# Designing a nanobody against a Bacteroidales DUF4099 protein

The target is a DUF4099 domain-containing protein from Bacteroidales, or possibly one domain of it: MGKKSNCIFSETDMDWTRLQSFGISRQQLEDSGNLDPLLSGEETAVLSVHLRTALIDLTMDATIRLVRSTDGNALMEINGVSPDNGSFEE

The starting binder is a nanobody (VHH) of 118 residues: EVQLVESGGGLVQPGRSLTLSCAASGFPIDGAVMGWYRQAPGKQRELVAAIDDVILYYADSVKGRFTISRDNAKNSIYLQMNSLRPEDTALYYCAAYDQSEDTSRFYWGQGTQVTVSS

Folding the sequences together gives this model.
Amino acid sequence: MGKKSNCIFSETDMDWTRLQSFGISRQQLEDSGNLDPLLSGEETAVLSVHLRTALIDLTMDATIRLVRSTDGNALMEINGVSPDNGSFEE
Amino acid sequence: EVQLVESGGGLVQPGRSLTLSCAASGFPIDGAVMGWYRQAPGKQRELVAAIDDVILYYADSVKGRFTISRDNAKNSIYLQMNSLRPEDTALYYCAAYDQSEDTSRFYWGQGTQVTVSS
């Protein structure tokens, strides 16, 4: 786990169930090198996620980082990445 | 009765900042998904930011410039808009979905106008 002097977040701050619902597992984050950046409060590389909320339900490319709410709770910040205009696989 | 009342819109120069506020009544926001939409004339409404108790979402067009926040004690959400651009000109709506309702139960405010122009 991260050290307290350098970590903004710990693994216990992560909502692994919610991340798994996006199609992103702890192992995927660790294997891709994104876990340490998340715990340090940095953005991940671009990931494919299926964001499901009442206001938005779509698969998108996005980056993720953790931020603290005013109450001190960790929140997952999902930042959309605009798709390529001329994608050939769509 | 559910009400969402936006405020804080106005005319500003490019590169400046505004803070929008949305005060909710008739339900506690801490169990809801809340968001900000915007609609420019002749364009479709777009979601720019959303918040619930575990997720923050930002559209690519505003990430790094806009910040949504929630204050449960004031039953309000906010949109801090920095580095404003003319393309941010739009009517901005607060929206809510109460978790006990289906998608047909979206609640909308009347909107607050943001105009970014020299």
């Amino acid at each position: 786990m991260g050290k307290k002097s350098n970590c903004i977040f710990s693994e216990t701050d992560m909502d692994w169930t919610r991340l798994q619902s996006f199609g992103i597992s702890r192992q995927q984050l660790e294997d891709s090198g994104n876990l340490d950046p998340l715990l340090s409060g940095e953005e991940t590389a671009v990931l494919s996620v299926h964001l499901r909320t009442a206001l938005i339900d779509l698969t998108m490319d996005a980056t993720i980082r953790l931020v603290r709410s005013t109450d001190g709770n960790a929140l997952m910040e999902i930042n959309g990445v605009s798709p390529d205009n001329g994608s050939f696989e769509e | 009765e559910v009400q969402l009342v936006e405020s804080g819109g106005g005319l500003v120069q490019p590169g400046r900042s505004l803070t929008l506020s949305c005060a909710a009544s008739g339900f506690p926001i801490d169990g809801a998904v809340m968001g900000w939409y915007r609609q420019a004339p002749g364009k479709q409404r777009e979601l720019v930011a959303a918040i619930d108790d575990v997720i923050l979402y930002y559209a690519d067009s505003v990430k790094g410039r806009f910040t949504i926040s929630r204050d449960n004690a004031k039953n309000s959400i906010y949109l801090q808009m920095n580095s404003l651009r003319p393309e941010d000109t739009a009517l901005y709506y607060c929206a809510a979905y109460d978790q006990s309702e289906d998608t047909s139960r979206f609640y909308w405010g009347q909107g607050t106008q943001v105009t970014v122009s020299s």

The site combines a target strand running from A74 to G80, a helical patch bearing R18, L19 and F22, and the T53–L55 loop with its hydrophobic neighbours L51, I56 and M60. The binder's CDR2 pairs with the strand through the backbones of V54, L56 and Y58. Binder V33 in CDR1 and Y97 and F106 in CDR3 meet the loop, and the framework adds further contacts. Residues are numbered sequentially along each chain, not by an antibody scheme.

All structures and binding effects described here are computed, and none is measured. Each candidate is made from the best design so far, the incumbent, and compared with it.

1. L56W, in CDR2, gives a far poorer predicted binder. The original leucine lies against target L75 and E77 while its backbone pairs with M76 and I78. With tryptophan, the model finds no reliable placement for the binder, so there are no new contacts to read. The bulky indole may disturb the strand pairing.

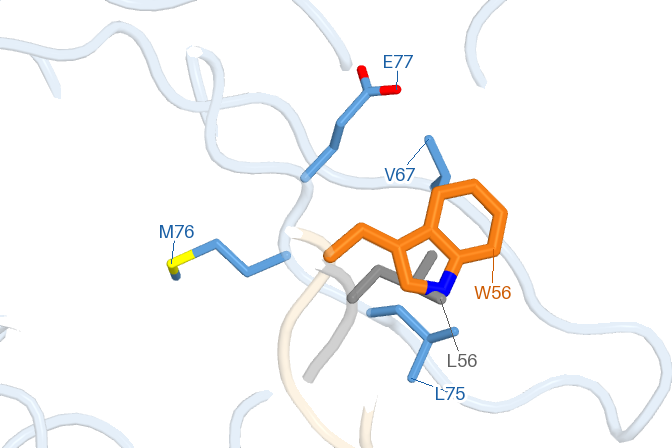
L56W beside target V67, L75, M76 and E77, with the old side chain gray, the new one orange and target residues blue. Dashes in these pictures mark polar contacts in a single prediction; some don't hold up in repeat predictions, and the text doesn't count them.

2. V54I, in CDR2, leaves predicted affinity about the same. Isoleucine keeps valine's contact with target R18 and its backbone hydrogen bond to M76, and also reaches L19 and F22. Meanwhile binder D52 loses its salt bridge to R18, so gain and loss may cancel. The starting design remains the incumbent.

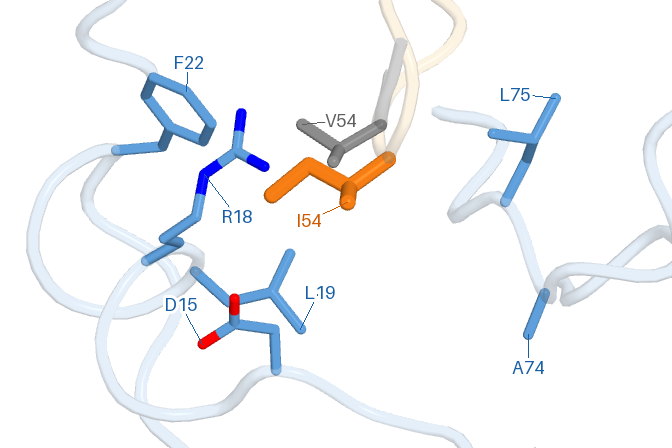
V54I with target R18, L19 and F22.

3. G35H in CDR1 and F106Y in CDR3 are together predicted to be harmless, without being helpful. Glycine only grazes target L55, whereas histidine rests against L55 and I56. Tyrosine keeps phenylalanine's contact with target L55 but gives up A54. Other hydrophobic contacts are traded, including binder V33 moving from target L55 to F22, which suggests a rearrangement with no net benefit. Neither substitution is kept.

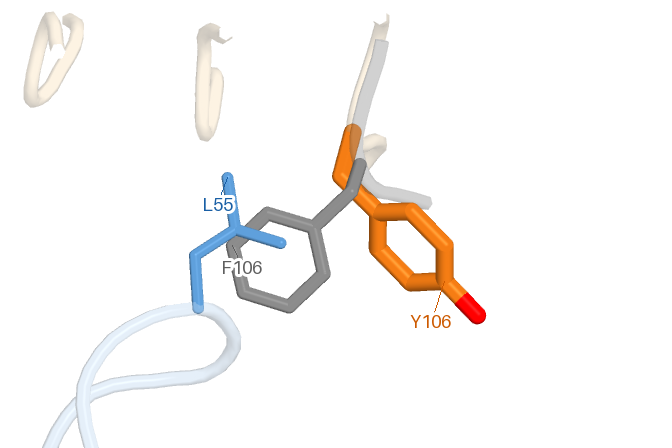
F106Y near target L55, with the old binder overlaid on the new pose.

4. With I55R in CDR2 and F106Y, the modelled interface deteriorates. Arginine still touches target F22 and I78, and tyrosine still touches A54 and L55, but binder V33, Y37 and L47 all lose their hold on target L55. A charge placed among hydrophobic side chains is the likelier cause, since F106Y was tolerated in the previous pair, though neither substitution is tested alone.

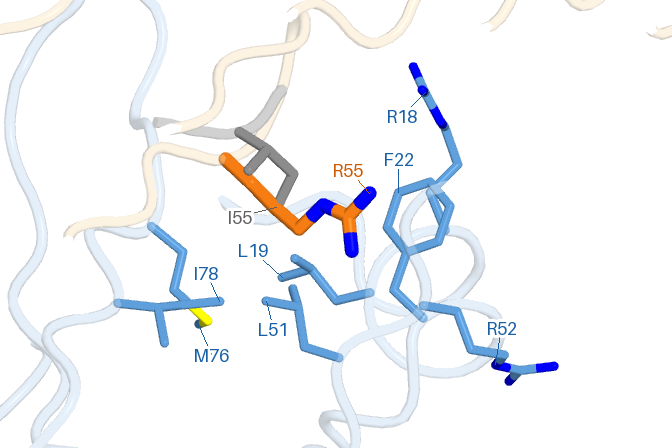
I55R among target F22, L51, M76 and I78.

5. Y57N in CDR2 with Y97E in CDR3 is far less likely to bind, by the model. In the incumbent, Y57 covers target L51, I56 and M60, and Y97 lies against A54. The candidate yields no dependable pose. Exchanging aromatic rings for smaller polar or charged groups plausibly strips away hydrophobic packing, but the loss cannot be divided between them.

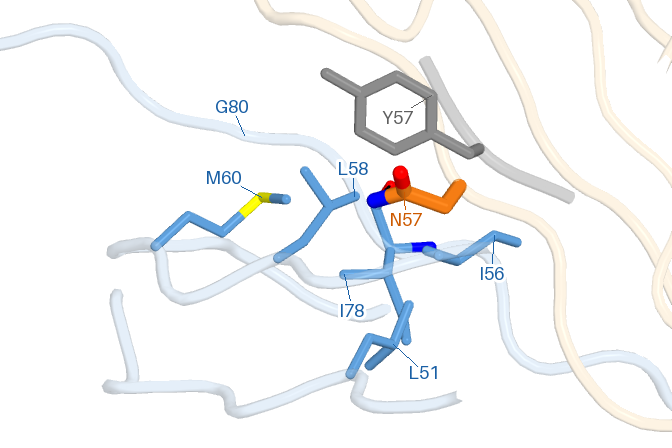
Y57N with target L51, I56, L58 and M60.

6. V33E, in CDR1, makes predicted affinity rise sharply. Valine offers only nonpolar contact with target L55. Glutamate preserves that contact and adds hydrogen bonds to T53 and to the backbone of A54 and L55. A loop with hydrophobic side chains can still present backbone NH groups, and a carboxylate is well suited to accept their hydrogen bonds, which probably explains the gain. This candidate becomes the incumbent.

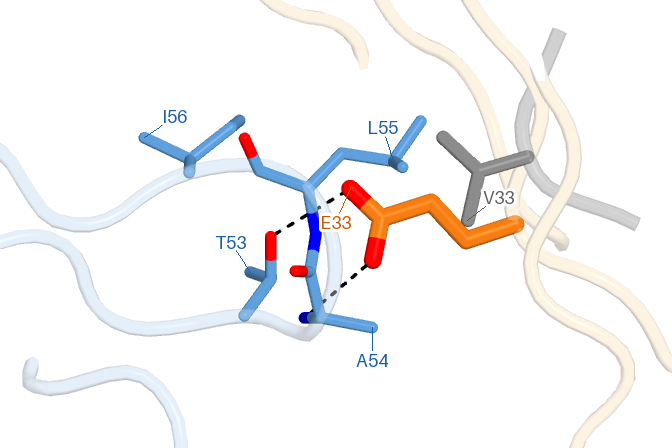
V33E at target T53, A54, L55 and I56.

7. E33F with the CDR2 substitution D53Y is predicted to be very harmful. Phenylalanine touches target F22 and L55 but cannot reproduce glutamate's hydrogen bonds to the loop. At binder position 53, a salt bridge to target R18 gives way to packing against it and a hydrogen bond to D15. The new aromatic contacts apparently fail to repay the polar ones they displace.

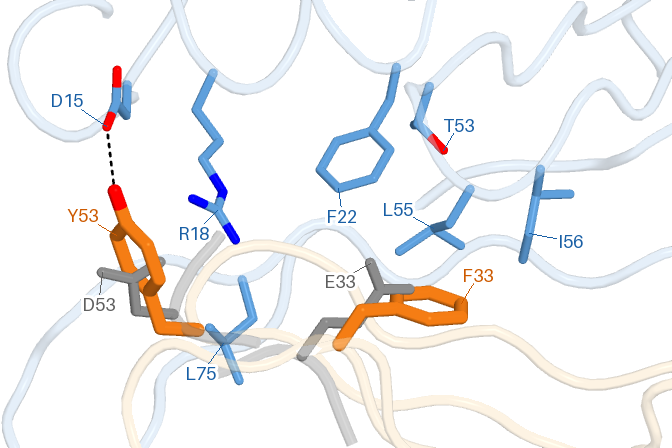
E33F and D53Y with target D15, R18, F22, T53 and L55.

8. Y57F and Y58H, neighbours in CDR2, make a poorer predicted binder. Phenylalanine retains target I56, L58 and M60 and adds L51 and I78. Histidine maintains the strand pairing but exchanges contact with target E77 for a hydrogen bond to N79, and binder D60 loses its bond to the backbone of target S82. Either substitution could be responsible; wider hydrophobic contact does not guarantee a better prediction.

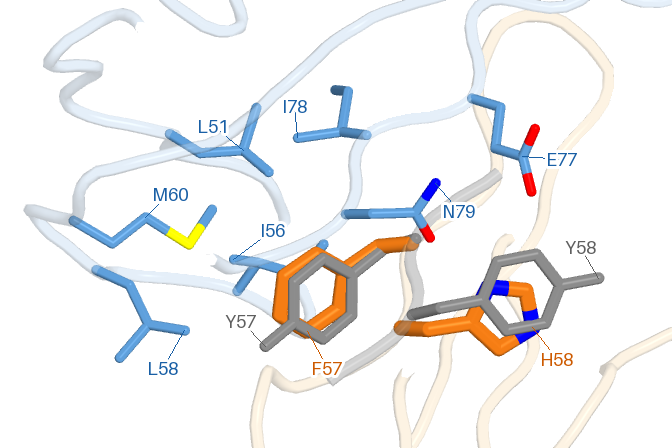
Y57F and Y58H with target L51, I56, M60, E77 and N79.

9. Predicted affinity falls with E33H and I55L. Histidine lies along the target loop and still hydrogen-bonds to T53, but the bonds to the A54 and L55 backbone disappear. Leucine meets target F22 and I78, as isoleucine does. The missing backbone bonds are the more evident explanation, although leucine's different shape may contribute.

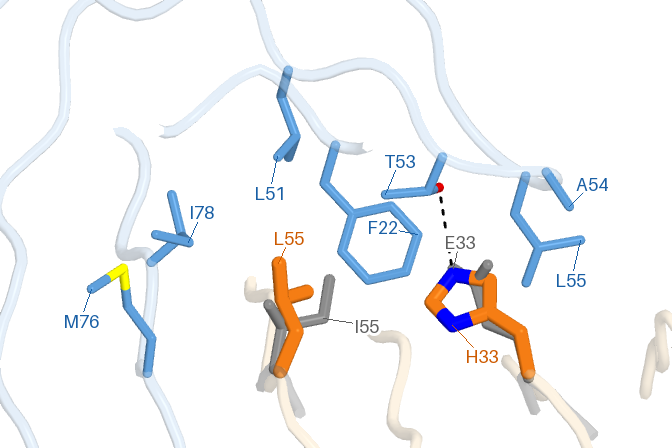
I55L and E33H with target F22, T53, A54, L55 and I78.

10. D53K and Y57R cause the modelled interface to deteriorate badly. Lysine forfeits aspartate's salt bridge to target R18 and merely brushes A74 and L75. Arginine takes tyrosine's place on the hydrophobic patch, touching target L51, I56 and M60. Both changes look unfavourable: one reverses a complementary charge, and the other puts a charge on a surface that offers it no partner.

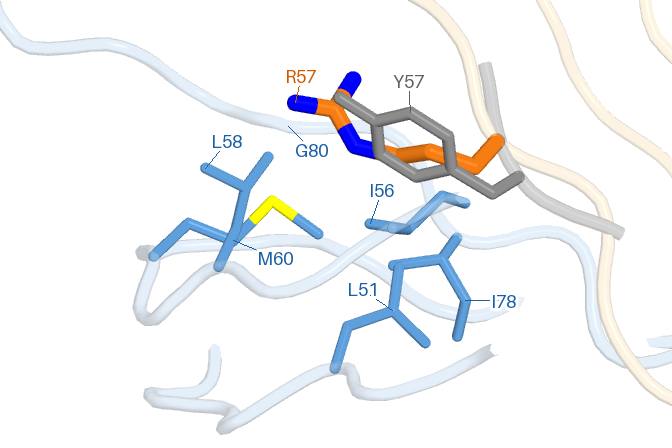
Y57R against target L51, I56, L58 and M60.

11. D52A in CDR2 with Y97H makes no clear difference to predicted binding. Alanine gives up the salt bridge to target R18 and touches T53, while histidine keeps tyrosine's contact with A54. Binder D53 gains packing against R18 and binder E33 against the loop, which may compensate. The D52 salt bridge seems dispensable in this setting, but the incumbent stays.

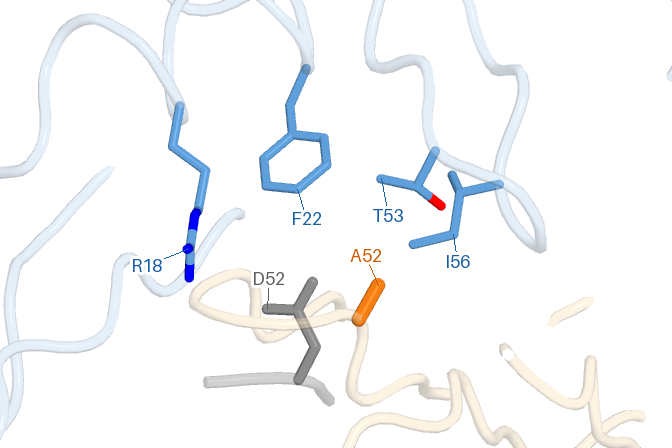
D52A near target R18, F22, T53 and I56.

12. A candidate carrying E33S and L56R is less likely to bind, by the model. Serine touches target L55 but makes none of glutamate's hydrogen bonds, presumably being too short. Arginine preserves leucine's contacts and forms a salt bridge with target E77, yet it also approaches the like charge of target R65. Lost loop bonding, repulsion or both may outweigh the new bridge.

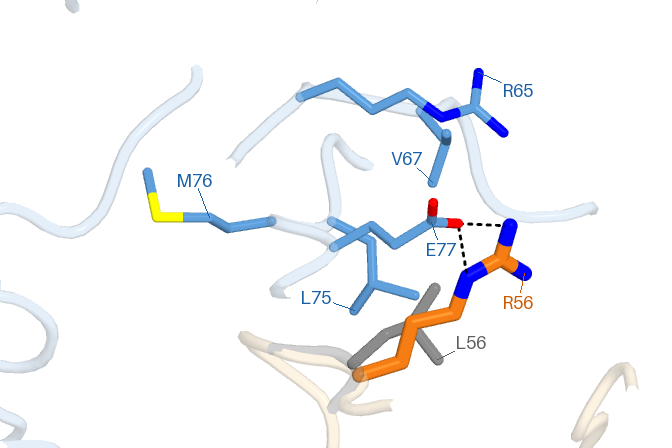
L56R with target R65, V67, L75 and E77.

13. With V54I and L56I, the modelled interface improves. Binder position 54 still contacts target R18, L19 and F22, position 56 still contacts L75 and E77, and the backbone pairing persists, so the contacts do not explain the gain. V54I alone was neutral, which hints at L56I, perhaps because β-branched residues favour strands. That earlier test lacked E33, however, so the credit is uncertain. Both substitutions join E33 in the new incumbent.

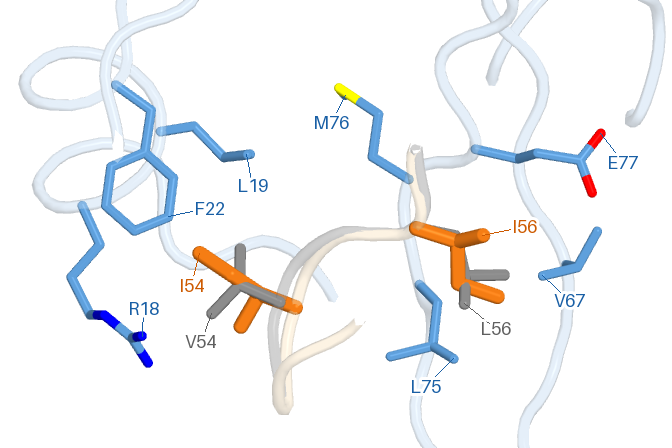
V54I and L56I with target R18, L19, F22, L75 and E77.

14. I54T is predicted to be harmful. Threonine keeps the backbone bond to target M76, touches D15 and hydrogen-bonds to R18, but abandons isoleucine's packing against R18, L19 and F22. Binder D53 also loses its salt bridge to R18. Since both residues are β-branched, the comparison suggests that hydrophobic surface is what this helical patch rewards.

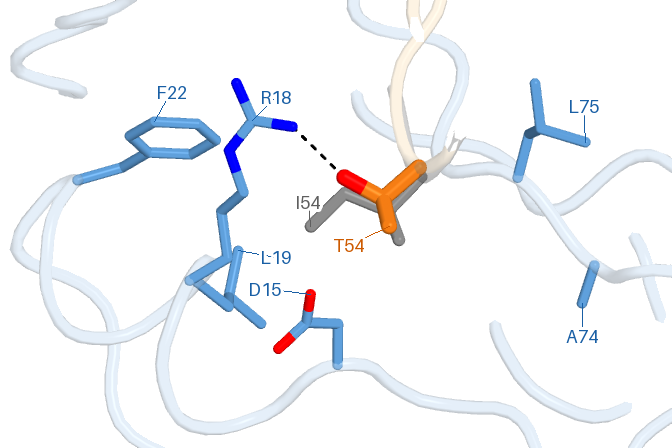
I54T beside target D15, R18, L19 and F22.

15. I54D with Y57W sends predicted affinity falling steeply. Aspartate forms a salt bridge to target R18 while binder D53 loses its own; it also sits near the negative target D15 and leaves L19 and F22. Tryptophan remains on the hydrophobic patch, exchanging target L58 for I78. The result fits the threonine candidate's warning about polarity at position 54, though the larger ring may add a cost.

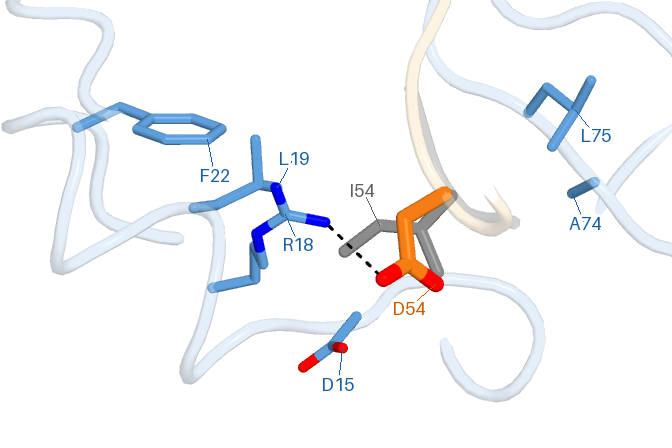
I54D with target D15, R18, L19 and F22.

16. Y58G and Y97K produce a much poorer predicted binder. Glycine still pairs with the backbone of target I78 and G80 but has no side chain to lay against E77. Lysine keeps the contact with target A54, while binder Y37 loses its hydrogen bond to the loop and F106 loses A54. Glycine's flexibility may weaken the paired strand, but its effect is not separated from lysine's.

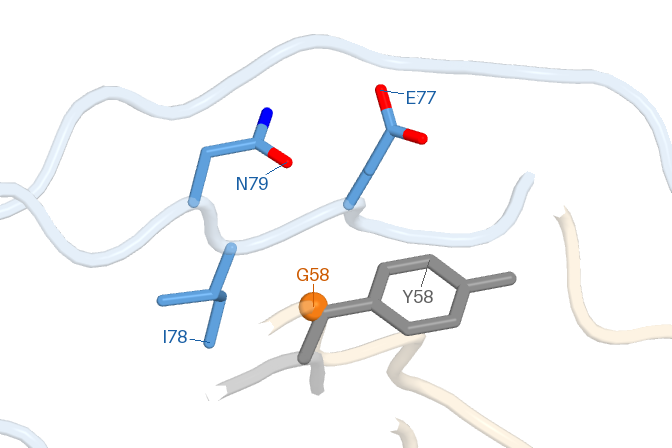
Y58G alongside target E77, I78 and N79.

17. E33A makes the modelled interface deteriorate. Alanine retains contact with target L55, but the hydrogen bonds to T53 and the loop backbone vanish, as does binder D52's salt bridge to R18. With no second substitution to confuse the reading, this supports the inference that glutamate's carboxylate matters beyond simply touching the loop.

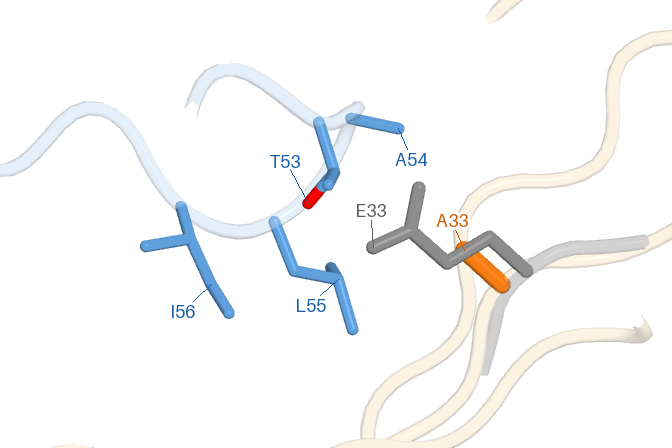
E33A at target T53, A54, L55 and I56.

18. D53S is predicted to be harmless, with binding essentially unchanged. Serine replaces the salt bridge to target R18 with a hydrogen bond to the same residue. A neutral polar partner appears sufficient here, perhaps because binder D52 still supplies a negative charge beside R18. The substitution is not carried forward.

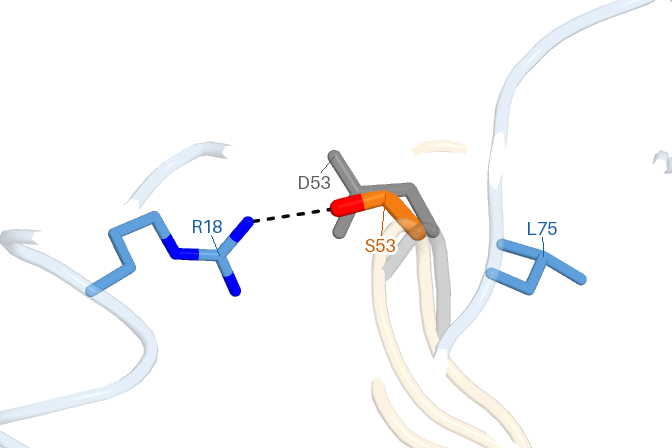
D53S near target R18 and L75.

19. E33M with Y57L is much less likely to bind, by the model. Methionine lies against target T53, L55 and I56 without glutamate's hydrogen bonds. Leucine keeps target L51 and M60 and gains I78, but no longer covers I56 and L58 as tyrosine does. Hydrophobic character alone seems insufficient, although the share of each substitution is unknown.

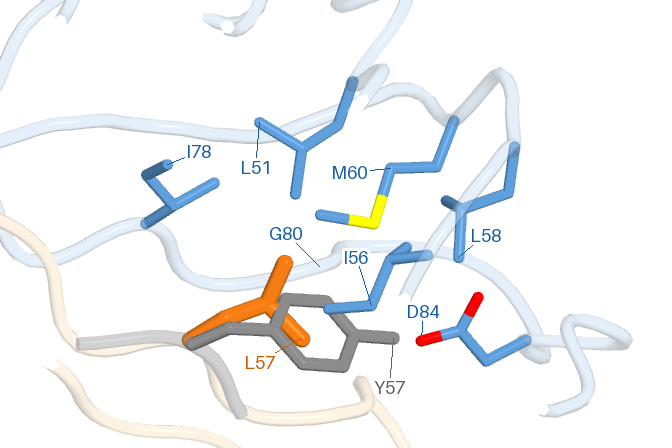
Y57L among target L51, I56, L58, M60 and I78.

The best design overall is candidate 13, which carries V33E, V54I and L56I and is a far better predicted binder than the start, with a confidently modelled interface: EVQLVESGGGLVQPGRSLTLSCAASGFPIDGAEMGWYRQAPGKQRELVAAIDDIIIYYADSVKGRFTISRDNAKNSIYLQMNSLRPEDTALYYCAAYDQSEDTSRFYWGQGTQVTVSS

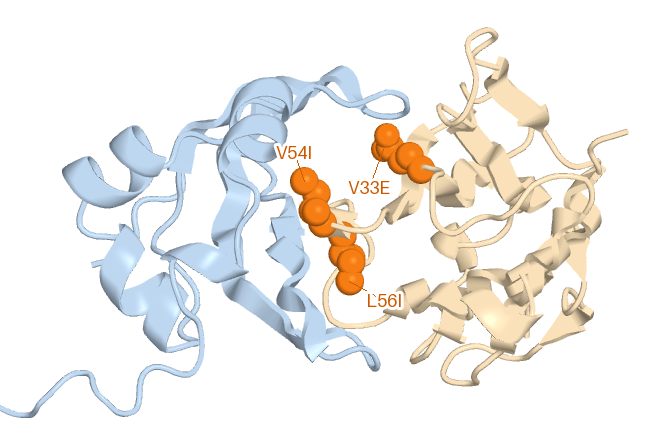
The final complex, with the target pale blue, the binder pale orange and side chains that differ from the start as orange spheres.

The predictions favour a binder that pairs its CDR2 backbone, at positions 54, 56 and 58, with target M76, I78 and G80, and holds the target's T53–L55 loop with glutamate at position 33. That glutamate gives the clearest single gain, and every candidate that replaces it fares worse. Framework Y37, L47, D60 and K63 add contacts, but their importance is untested.

Along CDR2, the model favours an aliphatic side chain at 54 against the target helix, and isoleucine or leucine at 56. It also favours retaining isoleucine at 55, tyrosine at 57 over the hydrophobic patch and tyrosine at 58 against target E77, although that evidence comes entirely from paired substitutions. Binder positions 52 and 53 are more forgiving: either acid can be given up in a candidate that keeps the other near target R18.

The changes to avoid, by these predictions, are removing the carboxylate at 33, placing a polar residue at 54 and putting tryptophan at 56. With less certainty, the same applies to positive charges at 53, 55 or 57, smaller side chains at 57 and glycine at 58.